Mutations in an antibody Fv against Lactococcus 3-demethylubiquinone-9 3-methyltransferase

Target sequence, possibly a single domain of the enzyme: MSILLDLNSEDKEAMAEAQEFWNHLSDSGKVTINMPFEEQFWGGAMGDFTDKYGVRWMLHAQPYSKLGEM

Starting Fv: VH: EVQLVQSGAEVKKPGSSVKVSCKASGYTFTKSAIHWVRQAPGQGLEWIGYIDSFRGATKYAQKFQGRVTLTSDKSTSTAYMELSSLRSEDTAVYYCARYLDFYGGLDVWGQGTTVTVSS VL: DIQMTQSPSSLSASVGDRVTITCRASEHIFDFLSWYQQKPGKVPKLLIYNTKNLHEGVPSRFSGSGSGTDFTLTISSLQPEDVATYYCQHSMFFLFTFGQGTRLEIK

Folding the sequences together gives this model.
Amino acid sequence: MSILLDLNSEDKEAMAEAQEFWNHLSDSGKVTINMPFEEQFWGGAMGDFTDKYGVRWMLHAQPYSKLGEM
Amino acid sequence: EVQLVQSGAEVKKPGSSVKVSCKASGYTFTKSAIHWVRQAPGQGLEWIGYIDSFRGATKYAQKFQGRVTLTSDKSTSTAYMELSSLRSEDTAVYYCARYLDFYGGLDVWGQGTTVTVSS
Amino acid sequence: DIQMTQSPSSLSASVGDRVTITCRASEHIFDFLSWYQQKPGKVPKLLIYNTKNLHEGVPSRFSGSGSGTDFTLTISSLQPEDVATYYCQHSMFFLFTFGQGTRLEIK
């Protein structure tokens, strides 16, 4: 089972909240970090972790003004 | 025009290594990742891994972990795949392909490099 | 790892037929699925990304649908140049596994 949290990296308040959420989880020691929440080449960020129930979570951020530019 | 141009065919002995290059042109190399995919004769596509062309971060398929190394050179816009401890089942065409965006696919492919592993 | 299973493995159809090819993921992959076409002797070509978005230059007779675990590539009216092997690929968790392929031929 997997959960996706997706947000607009252009929203600075949302990004700050997401980073704080991530830091809290990471510092808690209650999850397994598979990929740290880090900046990516497309201008956003991506990280994933597994919780104690085996559920894998993806936190993804991308600049919404650039969606569909491919 | 966006292009990925790969190095030429290789014939290798079992136990040796091969390094394939993939030169990008026509776009901003450091705003992309390069994926590597292979196809054995008569078989389907098999994903090997990717490299982020800016930071050099890599991800490998589990099957290749420990045998493959992906690198890139920003100054020449070139990605490299090195596969070690070659076996006959590594005989395949090796492709590089461009990845621009989380939601995107592999939108530009190199011409492929045939690697033949035989004694 | 997430496995991608395509159906059918091969098929033959007539020009003008509606053709559907399915791809099933072993786990939920949201919409993180792409479709590729590989004509005989050619390099693969992206058809569809993120389940339903046509890549630039792809004819409108191609479409993608589905979500979660069950995905479909549809060719609304088969043309002779559509003879190829078709592959799905997921991108969940930065792992990019292909399906085994579906070979399409013209009768």

The site spans target strands carrying Ser2 to Leu4, Met35, Glu38 to Gln40, Met46, Asp48, Arg56 to Met58 and His60, along with the loop residues Phe41, Trp42, Gly68 and Met70. Binder residues are marked HC (heavy chain) or LC (light chain), and unmarked residues belong to the target. Numbering is sequential along each chain. All structures and binding outcomes are predictions, with no experiment behind them. Each step mutates the best design so far, called the reference.

Step 1 is HC Tyr103Pro + LC Glu56Trp. The CDR-H3 tyrosine hydrogen bonds to Asp6 and lies against His60, Gln62 and Leu67, while the CDR-L2 glutamate has no lasting contact. Following these mutations, predicted binding is enhanced, and both enter the reference. The proline only grazes His60 and Gln62, and the tryptophan Met70. However, the HC Phe102 backbone now hydrogen bonds to His60, and LC Tyr49 to the Met70 backbone, while HC Asp101 loses its bond to Gln62. Proline may favorably reshape the loop, but neither mutation is tested alone.

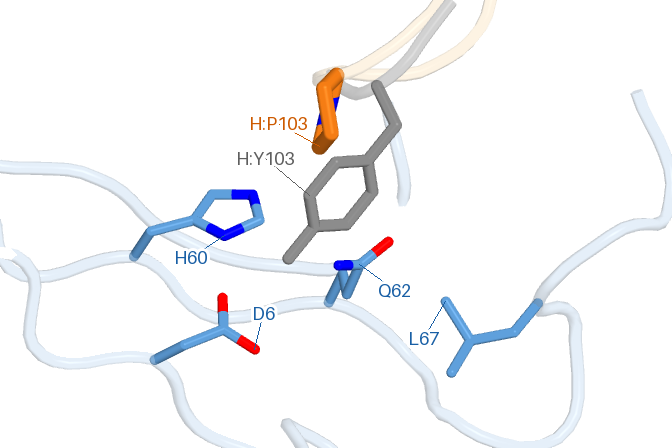
HC Tyr103Pro with target Asp6, His60, Gln62 and Leu67, showing the old side chain in gray, the new one in orange and the target's residues in blue. The close-ups each come from a single predicted structure, whose polar contacts are dashed; some don't hold up in repeat predictions, and the text doesn't count them.

Step 2 is HC Leu100Asp + LC Phe94Trp. The CDR-H3 leucine brushes Phe41 and Trp42, and the CDR-L3 phenylalanine sits against Met35, Gln40, Trp42 and Met46. Compared with the reference, this binder shows a large loss of predicted affinity and is dropped. It cannot be placed reliably on the target, so its contacts are unknown. A charge beside aromatic rings, an oversized ring, or both could be responsible.

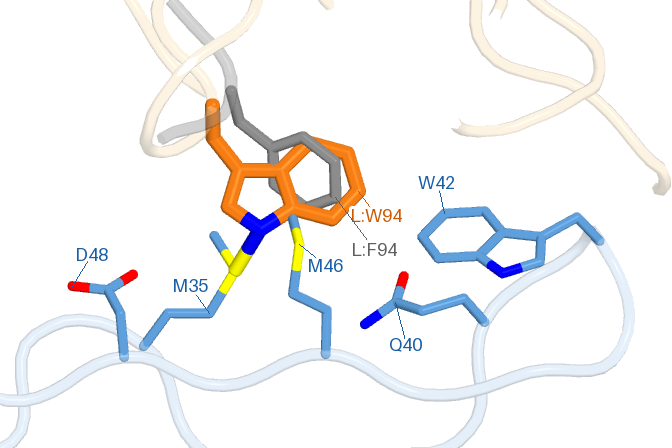
LC Phe94Trp with target Met35, Gln40, Trp42 and Met46.

Step 3 is LC Phe93Trp, in CDR-L3, where the phenylalanine rests on Asp48, Arg56 and Met58. The variant gains predicted affinity and becomes the reference. Tryptophan keeps those partners and also reaches Ser2 and Trp57, so its broader ring probably covers these strands more fully.

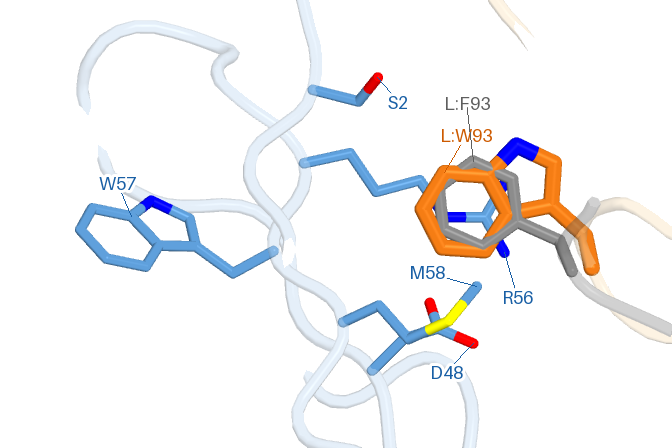
LC Phe93Trp with target Ser2, Asp48, Arg56, Trp57 and Met58.

Step 4 is HC Phe54Gln, replacing a CDR-H2 ring that lies along Glu39, Gln40 and Phe41. It is worth a look because it hardly moves predicted binding, and the reference stays. Glutamine finds no stable partner, which suggests that the ring's contacts contribute little.

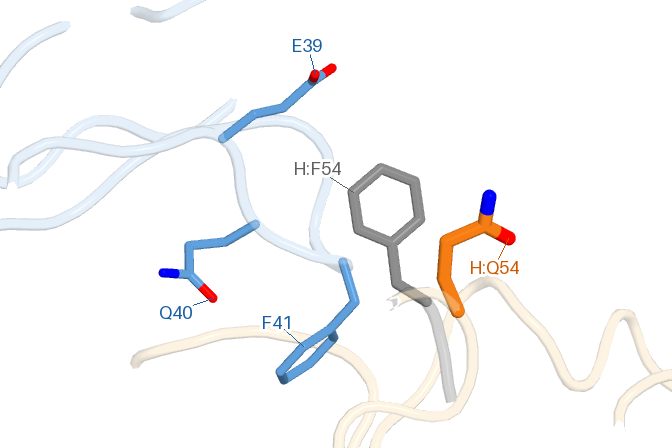
HC Phe54Gln with target Glu39, Gln40 and Phe41.

Step 5 is LC Phe32Arg + LC Phe94Asp. The first ring, in CDR-L1, touches Leu4 and Met58, and the second touches Met35, Gln40, Trp42 and Met46. The consequence is weakened predicted binding, and neither is kept. Arginine forms a salt bridge with Asp6 and a hydrogen bond to His60, while aspartate retains only Met35. HC Arg55 also lets go of Glu39, and HC Phe102 stops packing against His60. The new polar pairs apparently cannot make up for the lost nonpolar contact.

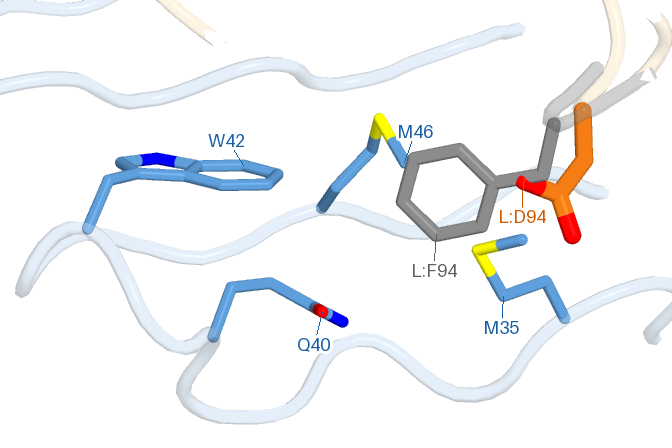
LC Phe94Asp with target Met35, Gln40, Trp42 and Met46.

Step 6 is HC Arg55Tyr, in CDR-H2, where the arginine hydrogen bonds to the Glu39 backbone. Carrying it, the modelled complex appears far less stable than the reference, so arginine stays. Tyrosine hydrogen bonds to Glu39 and leans on Glu39 and Gln40, while LC His55 parts from Met70. These contacts hardly explain so large a drop, but losing a positive charge near Glu38 and Glu39 might.

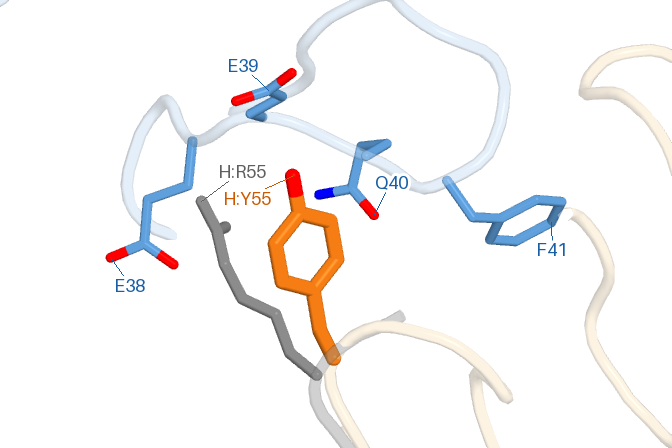
HC Arg55Tyr with target Glu38, Glu39, Gln40 and Phe41.

Step 7 is HC Phe102Glu. This CDR-H3 ring meets Trp42, Met46 and His60, and its backbone bonds to His60. Following the mutation, predicted binding is reduced, and the reference is unchanged. Glutamate still touches Trp42 and hydrogen bonds to His60, but Met46 is released, and LC Phe94 loses Trp42. A carboxylate is probably a poor match for this largely nonpolar patch.

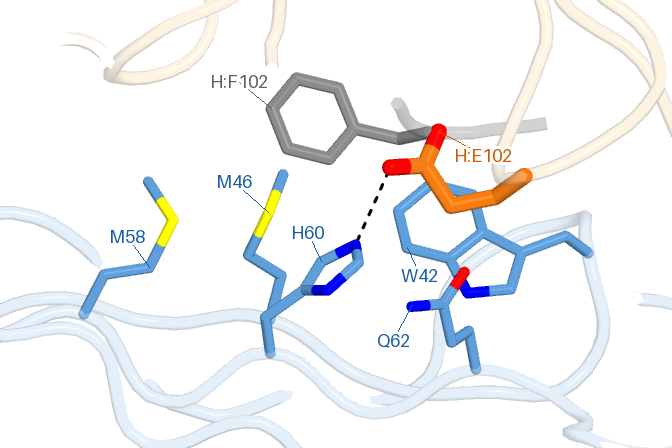
HC Phe102Glu with target Trp42, Met46, Met58 and His60.

Step 8 is HC Arg55Lys + LC Trp93Asp. The arginine bonds to the Glu39 backbone, and the tryptophan covers Ser2, Asp48, Arg56, Trp57 and Met58. Against the reference, this binder shows a loss of predicted affinity and is set aside. Lysine keeps the backbone bond and forms a salt bridge with Glu38, while aspartate trades all the ring's packing for a salt bridge with Arg56. Packing also lapses between HC Phe102 and His60, and between LC Phe32 and Met58. Removing the tryptophan is the likelier cause, though it is not isolated.

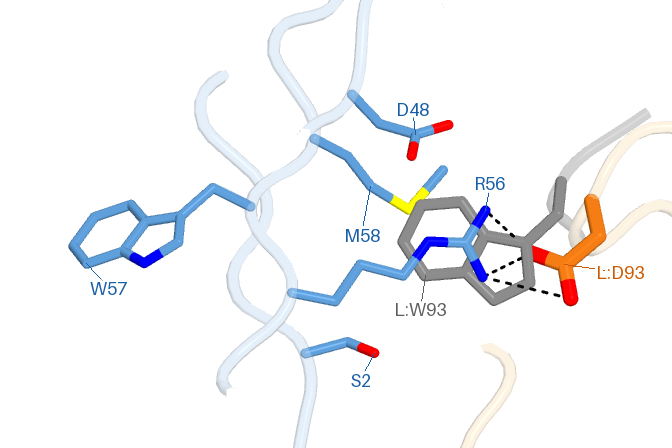
LC Trp93Asp with target Ser2, Asp48, Arg56, Trp57 and Met58.

Step 9 is HC Asp52Phe, at a CDR-H2 aspartate that abuts Phe41. The variant loses a great deal of predicted affinity and is discarded. The new ring touches both Gln40 and Phe41, so the contacts do not explain the result. It may crowd the loop, or the acid may help hold the loop's shape.

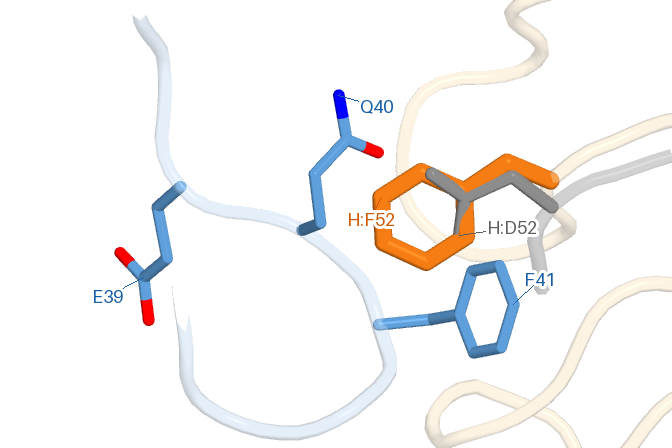
HC Asp52Phe with target Glu39, Gln40 and Phe41.

Step 10 is HC Phe54Lys, again replacing the ring beside Glu39, Gln40 and Phe41. It is of interest because it leaves predicted binding about where it was, and it is not adopted. Lysine makes no persistent contact, so a positive charge here seems to gain nothing from the nearby glutamate.

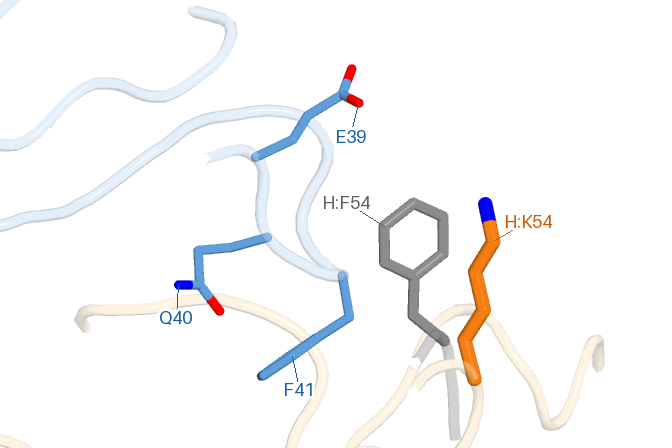
HC Phe54Lys with target Glu39, Gln40 and Phe41.

Step 11 is HC Phe54Tyr, adding a hydroxyl to the same ring on Glu39, Gln40 and Phe41. The consequence is preserved predicted binding, and phenylalanine remains. Tyrosine touches only Phe41, further suggesting that this position's contacts with Glu39 and Gln40 are dispensable.

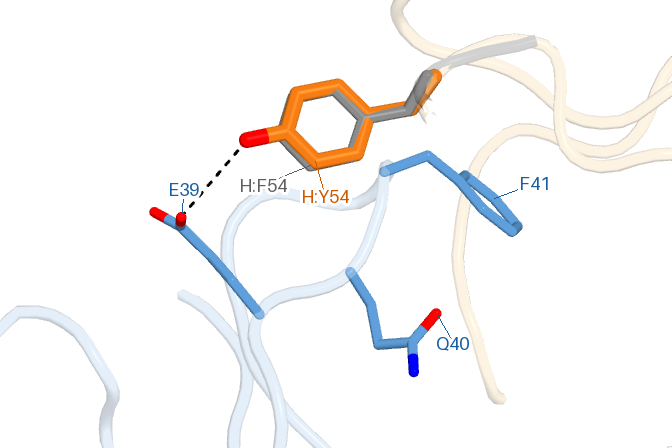
HC Phe54Tyr with target Glu39, Gln40 and Phe41.

Step 12 is HC Phe102Tyr, adding a hydroxyl to the ring on Trp42, Met46 and His60. With it, the modelled complex appears more stable than the reference and takes its place. Tyrosine keeps those contacts and the backbone bond to His60, and it recovers Met58, which this position lost in step 1. Fuller coverage of the patch is the likely benefit, as no hydrogen bond from the hydroxyl to the target is seen.

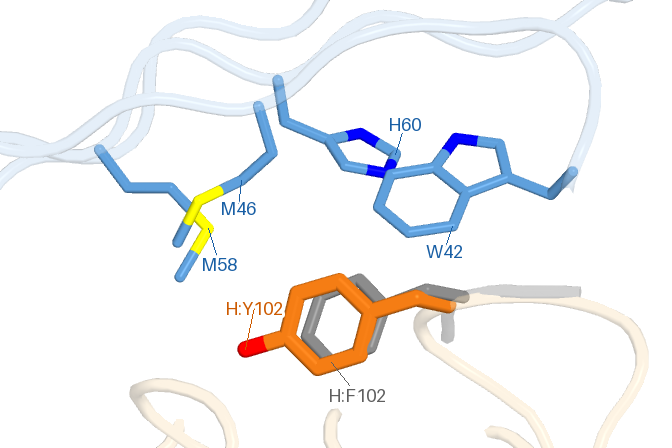
HC Phe102Tyr with target Trp42, Met46, Met58 and His60.

Step 13 is HC Tyr102Leu, at the tyrosine now spanning Trp42, Met46, Met58 and His60. Following the mutation, predicted binding is sharply reduced, so tyrosine is retained. Leucine holds Trp42, His60 and the backbone bond but misses both methionines, and HC Phe54 slips off Glu39. A shorter, branched side chain probably cannot span the patch as a flat ring does.

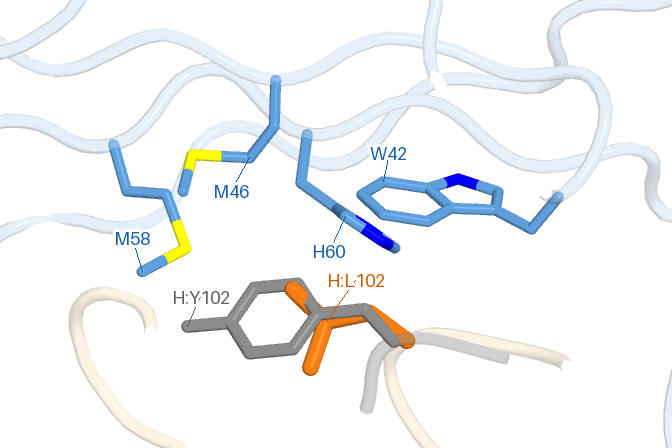
HC Tyr102Leu with target Trp42, Met46, Met58 and His60.

Step 14 is HC Tyr99Asp + LC Thr51Ile. The CDR-H3 tyrosine presses on Phe41, and the CDR-L2 threonine has no regular target partner. Relative to the reference, this binder shows a large loss of predicted affinity and is dropped. Aspartate still meets Phe41, and isoleucine stays unengaged. HC Tyr102, however, loses Trp42, Met46 and Met58, as HC Pro103 picks up Trp42 and LC Phe32 picks up His60. The ring of HC Tyr99 may therefore help position CDR-H3.

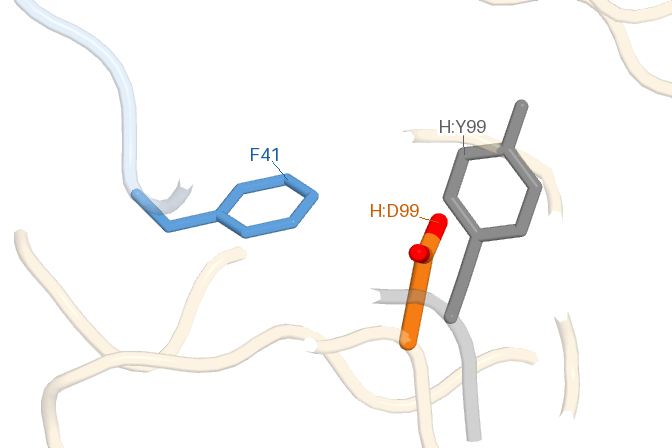
HC Tyr99Asp with target Phe41.

Step 15 is HC Asp52Glu, lengthening the acid next to Phe41. The variant keeps about the same predicted affinity and does not replace the reference. Glutamate also touches Phe41. Together with step 9, this suggests that the position accepts either acid but not a bulky nonpolar ring.

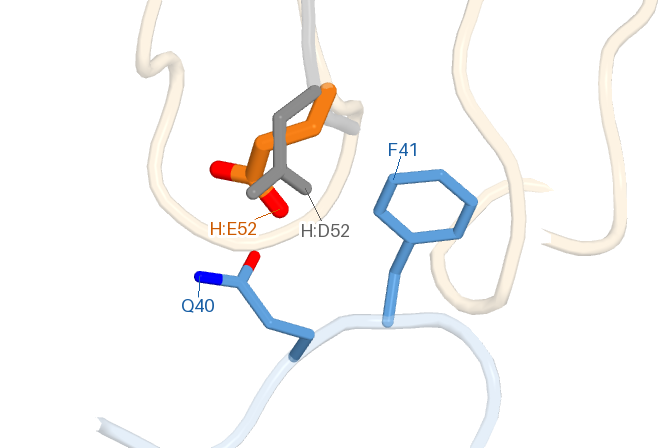
HC Asp52Glu with target Gln40 and Phe41.

Step 16 is HC Tyr99Asp + LC His55Tyr. The original tyrosine contacts Phe41, and the CDR-L2 histidine skims Met70. The pair deserves a look because it severely impairs predicted binding, and neither is kept. Aspartate stays on Phe41, and LC Tyr55 and HC Asp101 settle against Met70, but HC Tyr102 again loses Trp42 and Met46. The resemblance to step 14 points to the shared HC Tyr99Asp, although it is never tested alone.

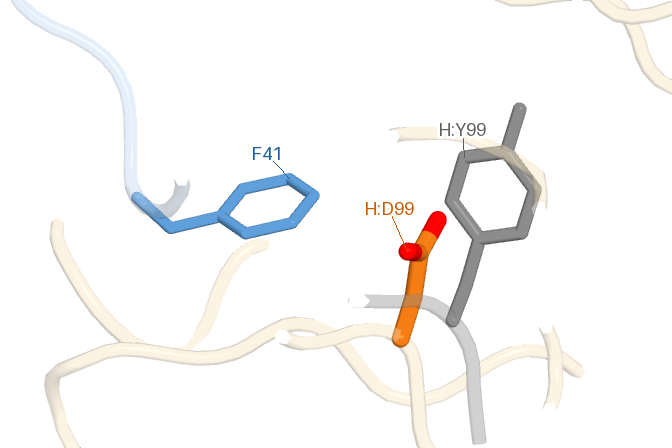
HC Tyr99Asp with target Phe41.

Step 17 is HC Gly105Ser, at a CDR-H3 glycine in glancing contact with Met70. Carrying it, the modelled complex appears far less stable than the reference, and glycine stays. Serine has no consistent target contact, so the contacts say little about why. The loop may need a backbone shape or a tight fit that only glycine allows.

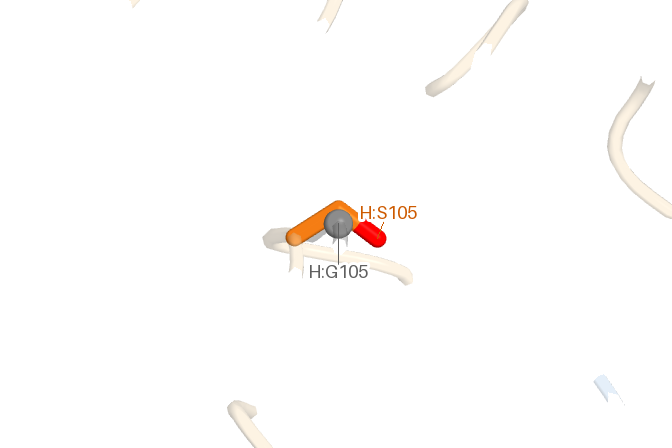
Close-up of HC Gly105Ser, with no target residue near enough to draw.

Step 18 is HC Phe54Met, swapping the ring on Glu39, Gln40 and Phe41 for a flexible nonpolar chain. The consequence is preserved predicted binding, and the reference stands. Methionine touches Gln40 and Phe41. Aromatic, aliphatic, polar and cationic residues all fare alike here, so the position probably bears little load.

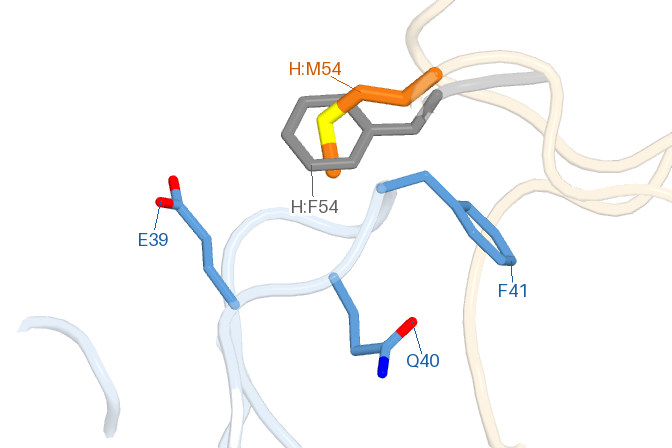
HC Phe54Met with target Glu39, Gln40 and Phe41.

The best design overall is the reference from step 12, carrying HC Phe102Tyr + HC Tyr103Pro + LC Glu56Trp + LC Phe93Trp. It is predicted to bind far better than the starting Fv, and its interface is modelled with confidence.

Final Fv: VH: EVQLVQSGAEVKKPGSSVKVSCKASGYTFTKSAIHWVRQAPGQGLEWIGYIDSFRGATKYAQKFQGRVTLTSDKSTSTAYMELSSLRSEDTAVYYCARYLDYPGGLDVWGQGTTVTVSS VL: DIQMTQSPSSLSASVGDRVTITCRASEHIFDFLSWYQQKPGKVPKLLIYNTKNLHWGVPSRFSGSGSGTDFTLTISSLQPEDVATYYCQHSMWFLFTFGQGTRLEIK

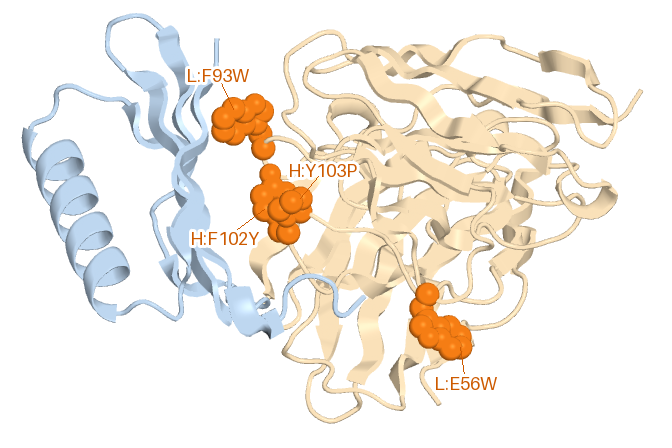
The whole final complex, with the target in pale blue, the binder in pale orange and the side chains that differ from the start as orange spheres.

The predictions favor aromatic cover over the target's Trp42, Met46, Met58 and their neighbors. Tyrosine is the best residue tried at HC 102, and tryptophan the best at LC 93. Beside them, LC Phe32 and LC Phe94 seem best left in place, though they are changed only in double mutants. HC Pro103 and LC Trp56 are favored as a pair.

Around target Phe41, the models prefer HC Tyr99 and an acid at HC 52. They also favor a positive side chain at HC 55, where the final design's arginine pairs with Glu38 and bonds to the Glu39 backbone. Glycine is preferred at HC 105 despite its slight contact, whereas HC 54 tolerates every replacement tried despite lying on the target. The predictions argue against swapping the central aromatics for charged or shorter side chains, even when a salt bridge results, and against placing rings at HC 52 or HC 55.